# Design review: a nanobody against an ASCH domain-containing protein

The surface covered by the binder is a mostly greasy patch with a charged rim: the start of a helix, a short stretch of strand, and a loop running through leucine, phenylalanine and proline. It belongs to an ASCH domain-containing protein from Enterobacterales, and the binder is a nanobody. Structures and binding effects alike were computed from models, not measured. Residues are numbered sequentially along each chain shown, not by an antibody scheme.

Target sequence: MKEILISIKPKYISQILKGNKTIELRKKVGRFFMPNAEIYLYSSSPVKALVAKARIKDVEKVTLKDLNERKADILKAACISEDDFDVYYNGCDSSYLIYLEGVVLFERPLSLAELRHYGFTPPQSFCYLDNELHSFLVAEGLI

Starting nanobody: QVQLQESGGGLVQPGGSLRLSCAASGTLADSVLLGWYRQAPGKERELVASIFLNGSTNYAESVEGRFTISRDNVKNTLYLQMNSLKPEDTAMYYCRDFASDSWGQGTQVTVSS

Predicted structure:
Amino acid sequence: MKEILISIKPKYISQILKGNKTIELRKKVGRFFMPNAEIYLYSSSPVKALVAKARIKDVEKVTLKDLNERKADILKAACISEDDFDVYYNGCDSSYLIYLEGVVLFERPLSLAELRHYGFTPPQSFCYLDNELHSFLVAEGLI
Amino acid sequence: QVQLQESGGGLVQPGGSLRLSCAASGTLADSVLLGWYRQAPGKERELVASIFLNGSTNYAESVEGRFTISRDNVKNTLYLQMNSLKPEDTAMYYCRDFASDSWGQGTQVTVSS
């Protein structure tokens, strides 16, 4: 099972850490997005740091019709405004709801400058954690 | 909602120090990610430092080693200690709570040669 690294804007990272945001919304996922997968949270610009880990509780593929029927509940659980939701899903037929659990903030953030020493490039959406970066996280006591 | 008010700005000579404060009218204990931004005239706001509830910090390269962000959750106050100030640090400084997307009104820091 591959471990996932996902890029998320700082305001949504904050909502995940507060426990308000329990669902991450994506148009596409990888094949290793499955229950019990470990997922690492990279806070994108301007923070530019790997800050936390979580676990995938479940992944639900939903149609646009399902999204609209459940919109109010989804907006609340994803901590996204209706305007941002509408912009994100313009022209889309379906979505993935990634349910997050077991969120743990790292004892220190790993800056992009540090991560680059391990060949890391911030993904636009997500990537899989390679063995070198995984070993570094273990050595730092972060996992 | 958190309401934020910055203070502690002023005029200082190069090499000097200032300590900025950001007082919250709500509780900062619920604010898991806070930051200090600055905006120089004609430029966009940039993040200079951020701090998580557990005390871990992150800094822009331009200020690392010179600035220190800290928080006091009992006093509901975020701080920015600025040492070895340079003319390039001249800007309006703002505090931010990332989750609520709340900003303060800003405090001016001017470093004159």

In the starting model, Phe52 and Asn54 of CDR2 sat on the target's Leu105 loop. Phe52 also packed against target Leu17 and Val51, while the side chain of Asn54 hydrogen-bonded to the backbone of target Phe106. Nearby, Ser56 lay against target Arg108, and Asn58 hydrogen-bonded through its side chain to the backbone of target Val47. Val32 of CDR1 rested on target Ser14, Leu17 and Lys18. In CDR3, Phe98 packed on target Pro10 and Val47, and Ala99 met target Ser14 while its backbone hydrogen-bonded to target Gln15. Framework Leu47 covered target Pro46 and Val47. This was the first working design.

Step 1. The changes were isoleucine in place of Asn54 in CDR2 and tyrosine in place of Ala99 in CDR3. Together they were predicted to impair binding, so the working design stayed as it was. Asn54 had held the backbone of target Phe106, and Ala99 had fitted closely against target Ser14 and Gln15. Neither new side chain could be placed reliably. Isoleucine has no polar group to replace the hydrogen bond from Asn54, which may have contributed, but the pair cannot be separated.

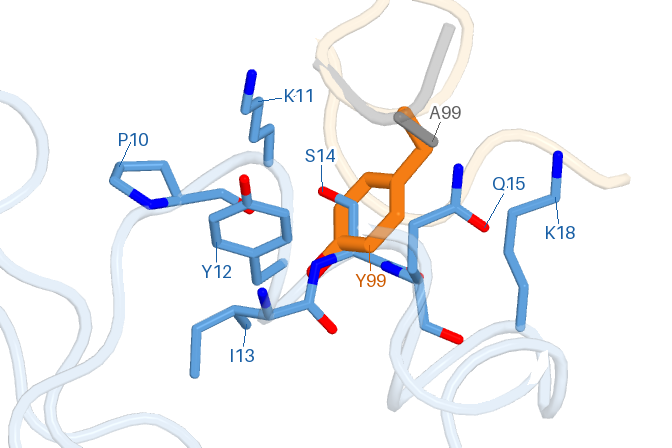
Tyrosine (orange) in place of binder Ala99 (gray), laid onto the earlier design's pose, with target residues including Ser14, Gln15 and Lys18 in blue. Each close-up shows one of several predicted models, with close polar atoms joined by dashes; the text goes by what most predictions agree on, which may be fewer bonds.

Step 2. Two CDR2 changes came next: leucine in place of Phe52 and aspartate in place of Ser56. The pair was predicted to be strongly damaging and was not kept. Phe52 had packed on target Leu17, Val51 and Leu105, and Ser56 on target Arg108; the model gave no trustworthy placement for their replacements. Leucine is smaller than phenylalanine and lacks its ring, so it may have filled the greasy patch less well. How much the aspartate mattered is unknown.

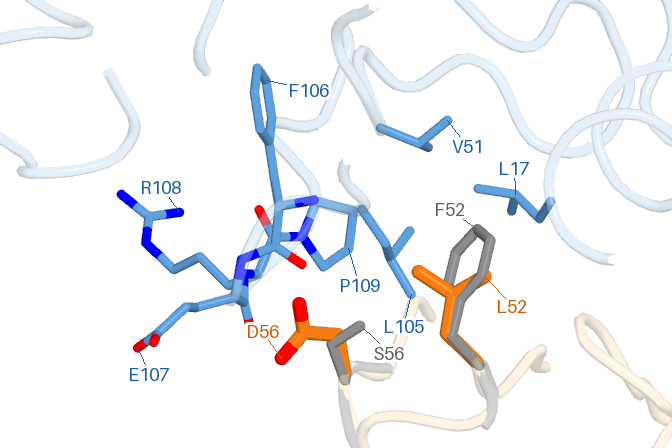
Leucine in place of binder Phe52 and aspartate in place of Ser56, laid onto the earlier design's pose, near target Leu17, Val51, Leu105 and Arg108.

Step 3. Phenylalanine in place of Leu33, in CDR1, was the only change. It was predicted to impair binding, and the working design was retained. Leu33 had made only light contact with target Pro10, Ser14 and Val47. The contacts of the new ring were too uncertain to read, though its extra bulk may have been hard to accommodate there.

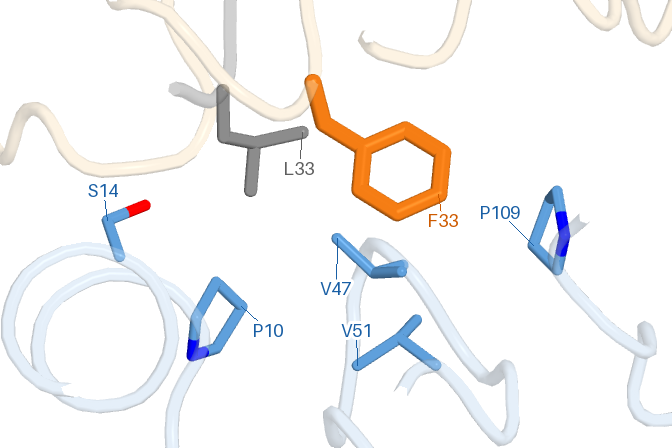
Phenylalanine in place of binder Leu33, with target Pro10, Ser14, Val47, Val51 and Pro109.

Step 4. With arginine in place of Ala99, again a single change, binding was predicted to be severely impaired, and the change was dropped. The small alanine of CDR3 had sat on target Ser14 with its backbone bonded to target Gln15. No dependable position emerged for the arginine. A long side chain probably suited this close contact poorly, which would also fit the result with tyrosine at the same position.

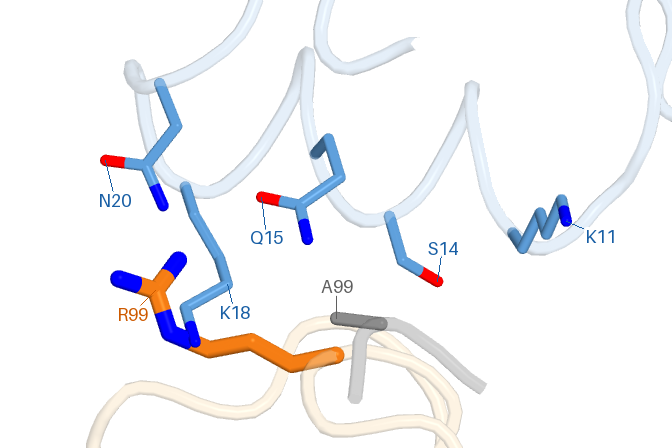
Arginine in place of binder Ala99, laid onto the earlier design's pose, with target Lys11, Ser14, Gln15 and Lys18 among the residues drawn.

Step 5. Arginine replaced Asp30 in CDR1, and threonine replaced Ser56 in CDR2. This combination was predicted to be highly damaging, leaving the working design unchanged. Asp30 had lightly touched target Lys18, and Ser56 had packed on target Arg108. The modelled contacts of both newcomers were unreliable. Arginine puts a positive charge where a negative one had faced a lysine, a plausible source of repulsion, but threonine's share is unresolved.

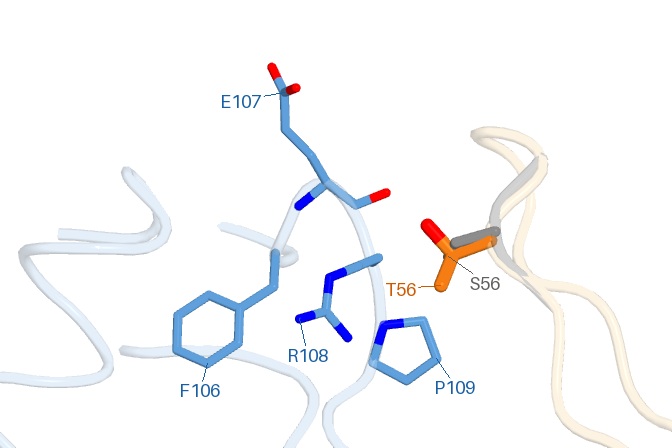
Threonine in place of binder Ser56, laid onto the earlier design's pose, near target Phe106, Glu107, Arg108 and Pro109.

Step 6. The change here was valine in place of Asn58, at the end of CDR2. It was predicted to improve binding greatly and became part of the working design. The asparagine side chain had hydrogen-bonded to the backbone of target Val47; valine gave up that bond and packed on target Pro109 instead. A nonpolar side chain probably suited this largely nonpolar corner better than a polar one.

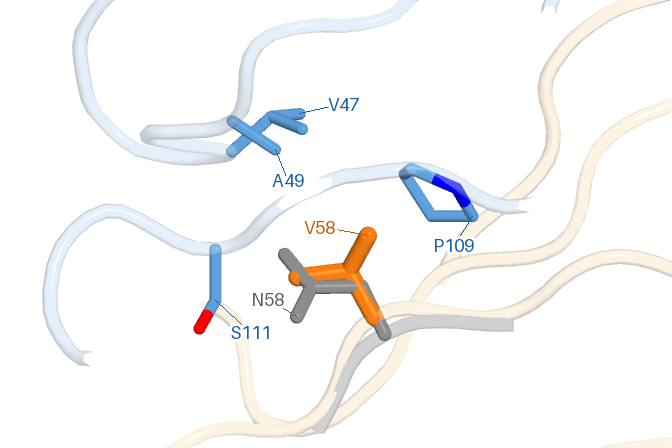
Valine in place of binder Asn58, with target Val47, Ala49, Pro109 and Ser111.

Step 7. Leucine in place of Asn54 was combined with valine in place of Phe98. Relative to the design carrying Val58, the pair was predicted to be strongly damaging and was left out. Asn54 had both packed on target Leu105 and bonded to the backbone of Phe106, while Phe98 had covered target Pro10 and Val47. The new interface was not modelled with confidence. Valine is much smaller than phenylalanine and may have left part of the CDR3 contact unfilled, though either change could have done the harm.

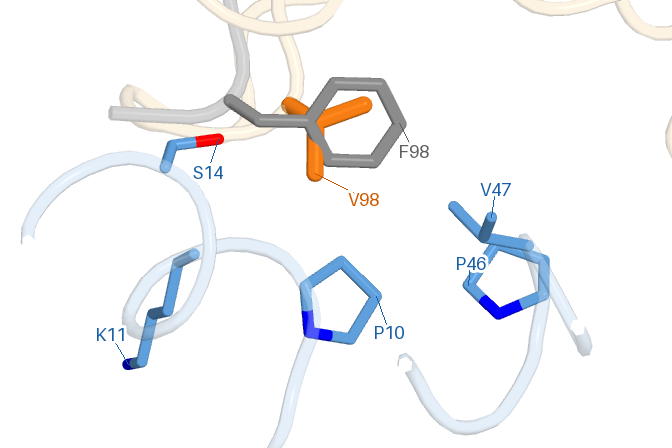
Valine in place of binder Phe98, with target Pro10, Lys11, Ser14, Pro46 and Val47.

Step 8. Methionine went in for Phe52 and isoleucine for Phe98. Binding was predicted to be much impaired, and neither change was carried forward. These two phenylalanines had covered separate greasy areas: target Leu17, Val51 and Leu105 for the first, target Pro10 and Val47 for the second. The replacements had no well-defined contacts. Both are nonpolar but neither is aromatic, so loss of the rings is a reasonable suspicion, without showing which loss mattered more.

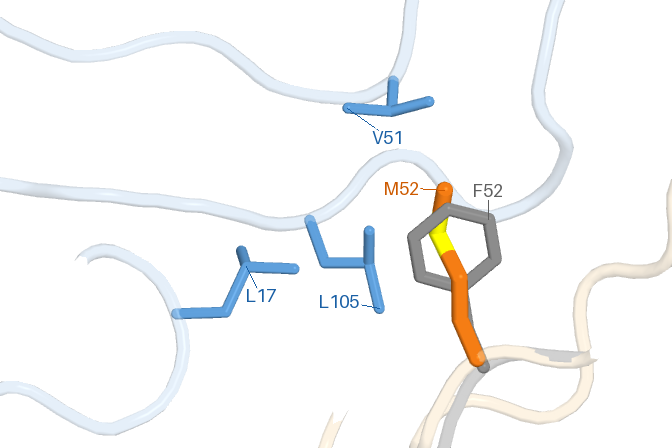
Methionine in place of binder Phe52, laid onto the earlier design's pose, with target Leu17, Val51 and Leu105.

Step 9. The same two positions changed again, with tyrosine in place of Phe52 and leucine in place of Phe98. The outcome was predicted to be heavily damaging, so both phenylalanines remained. Once more the new contacts could not be resolved. Tyrosine keeps the ring but adds a polar hydroxyl, which may have been unwelcome near target Leu17, Val51 and Leu105. The leucine at 98 could equally be responsible.

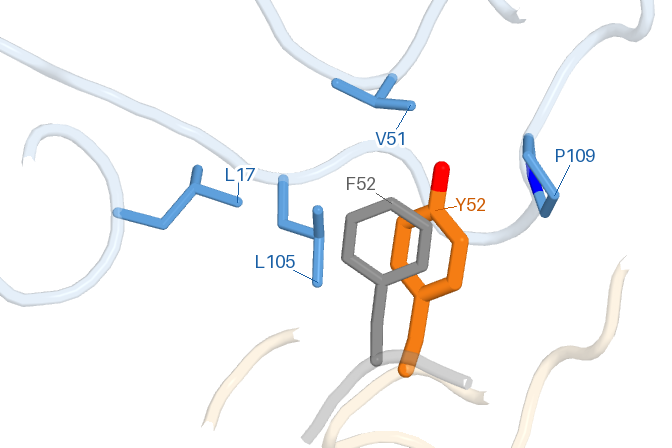
Tyrosine in place of binder Phe52, near target Leu17, Val51, Leu105 and Pro109.

Step 10. Isoleucine in place of Leu53, in the middle of CDR2, was tested alone. It was predicted to be advantageous, and the working design took it on. Leu53 had made no steady contact with the target, and isoleucine managed only a light touch on target Leu105. So small a difference in contacts does not really explain the gain.

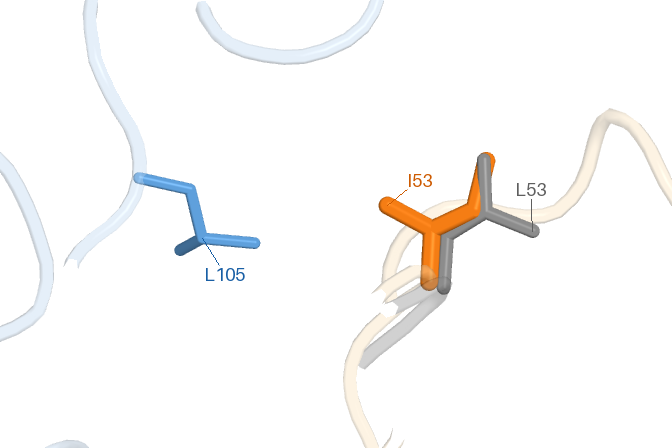
Isoleucine in place of binder Leu53, with target Leu105.

Step 11. Serine in place of Val58 returned a polar side chain to that position. The change was predicted to impair binding severely, and Val58 stayed. In the working design, Val58 by now packed on target Val47, Ala49 and Pro109; serine kept only a slight contact with Pro109. Phe52 gained packing on Pro109 and Asp101 formed a salt bridge with target Lys11, yet neither made up the difference. Serine is probably too small and too polar to replace valine here.

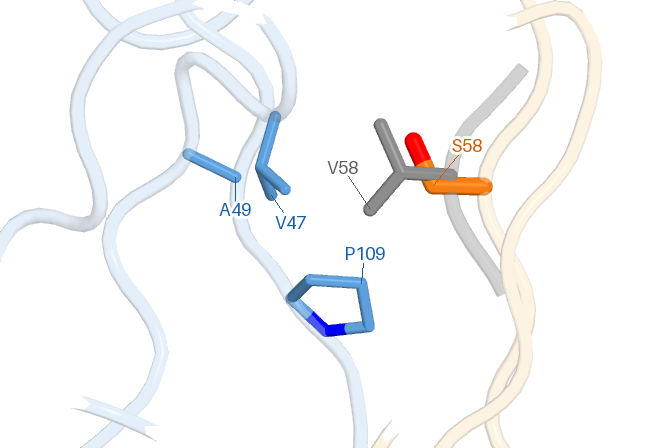
Serine in place of binder Val58, with target Val47, Ala49 and Pro109.

Step 12. Proline in place of Val32 in CDR1 was paired with glycine in place of Ala99 in CDR3. The pair was predicted to improve binding, and both changes entered the working design. Proline packed on the same target residues as valine had: Ser14, Leu17 and Lys18. Glycine kept the backbone hydrogen bond to target Gln15. With the contacts essentially unchanged, they do not explain the gain, nor show which change supplied it.

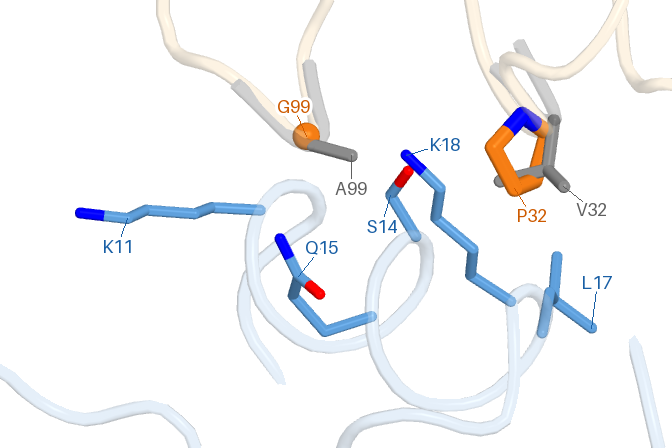
Proline in place of binder Val32 and glycine in place of Ala99, with target Lys11, Ser14, Gln15, Leu17 and Lys18.

Step 13. Leucine in place of Ser31 and serine in place of Gly55 were made together. They were predicted to be advantageous and were carried forward. Ser31 had made no steady contact, whereas Leu31 brushed target Lys18. Position 55 had no steady contact before or after. That faint new touch is thin evidence for a cause, and the two contributions remain unseparated.

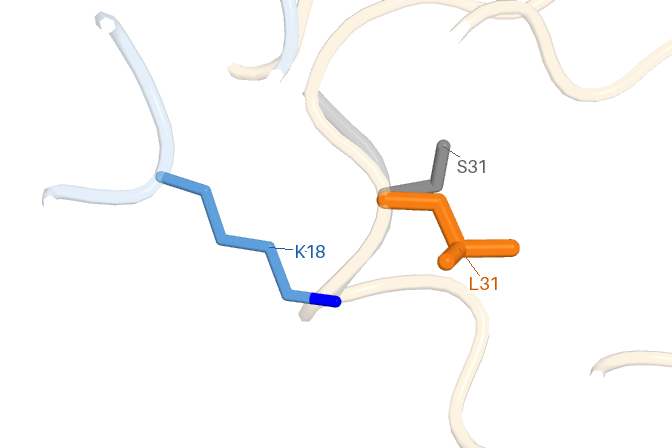
Leucine in place of binder Ser31, with target Lys18.

Step 14. Leucine in place of Asn54 was now tried by itself. It was predicted to be strongly damaging, and the asparagine was retained. Leucine still packed on target Leu105, but the side-chain hydrogen bond to the backbone of Phe106 was gone. Since the greasy contact survived, the missing polar interaction is the likeliest reason.

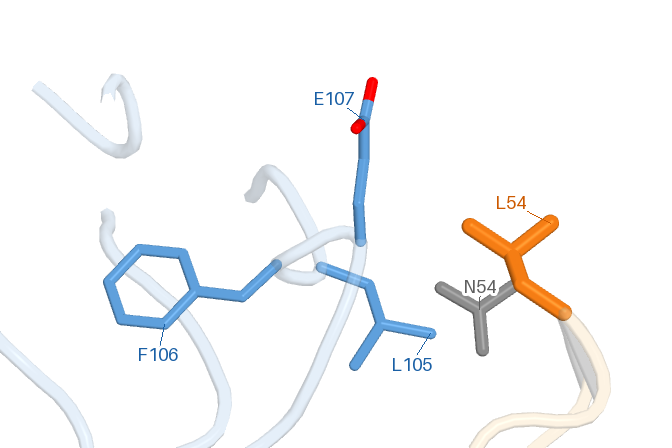
Leucine in place of binder Asn54, with target Leu105, Phe106 and Glu107.

Step 15. Glutamate in place of Asp101, in CDR3, was a single change that preserved the negative charge. It was predicted to be tolerated, with binding about the same, and the working design kept its aspartate. Asp101 had made no steady contact, while the longer glutamate packed on target Lys11 and formed a salt bridge with it. The contacts do not show why this apparent gain brought no clear benefit.

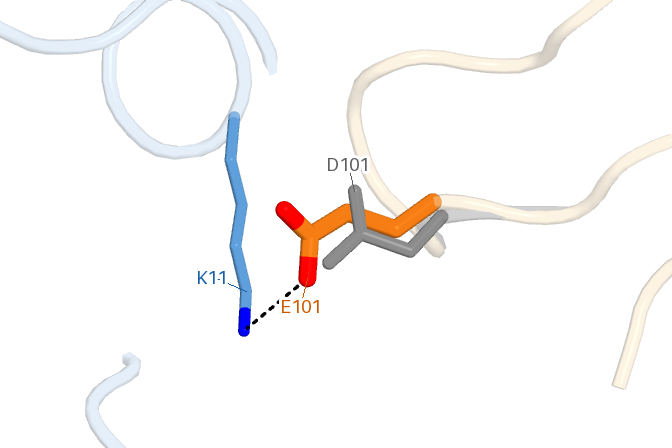
Glutamate in place of binder Asp101, with target Lys11.

The best design overall was therefore the one standing after step 13. It carried Leu31, Pro32, Ile53, Ser55, Val58 and Gly99, and was predicted to bind far better than the starting nanobody.

Final nanobody: QVQLQESGGGLVQPGGSLRLSCAASGTLADLPLLGWYRQAPGKERELVASIFINSSTVYAESVEGRFTISRDNVKNTLYLQMNSLKPEDTAMYYCRDFGSDSWGQGTQVTVSS

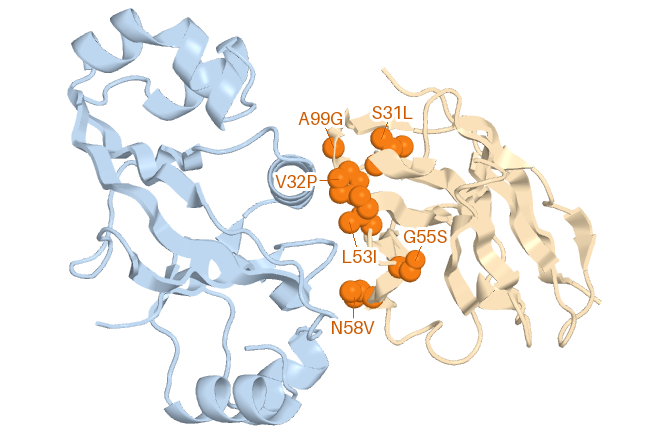
The whole final complex, with the target in pale blue, the binder in pale orange, and the side chains that differ from the start as orange spheres.

What this target wanted, according to the predictions, was a greasy core with a few well-placed hydrogen bonds. They favored a nonpolar side chain at position 58, where valine faced target Pro109; both asparagine and serine did worse there. They also favored asparagine at 54, which combined packing on target Leu105 with a hydrogen bond to the backbone of Phe106. Leucine, tested alone, kept only the packing.

Phenylalanine was favored at 52, against target Leu17, Val51, Leu105 and Pro109, and at 98, against target Pro10, Pro46 and Val47. Every replacement at either position fared badly, but always alongside another change, so this advice is less certain. At 99 a very small residue was favored, close enough for its backbone to bond to target Gln15. Arginine alone was damaging there, while the evidence for glycine over alanine came only from a pair.

Around the edges, leucine was preferred to phenylalanine at 33, and proline at 32 kept the contact with target Ser14, Leu17 and Lys18. Serine at 56 was the safer choice, though its alternatives were never tested alone. Isoleucine at 53 was favored for reasons the contacts leave open, and a new salt bridge to target Lys11 was not enough by itself to improve the prediction. The changes to avoid were bulk at 99, polar side chains at 58, and loss of the hydrogen-bonding side chain at 54.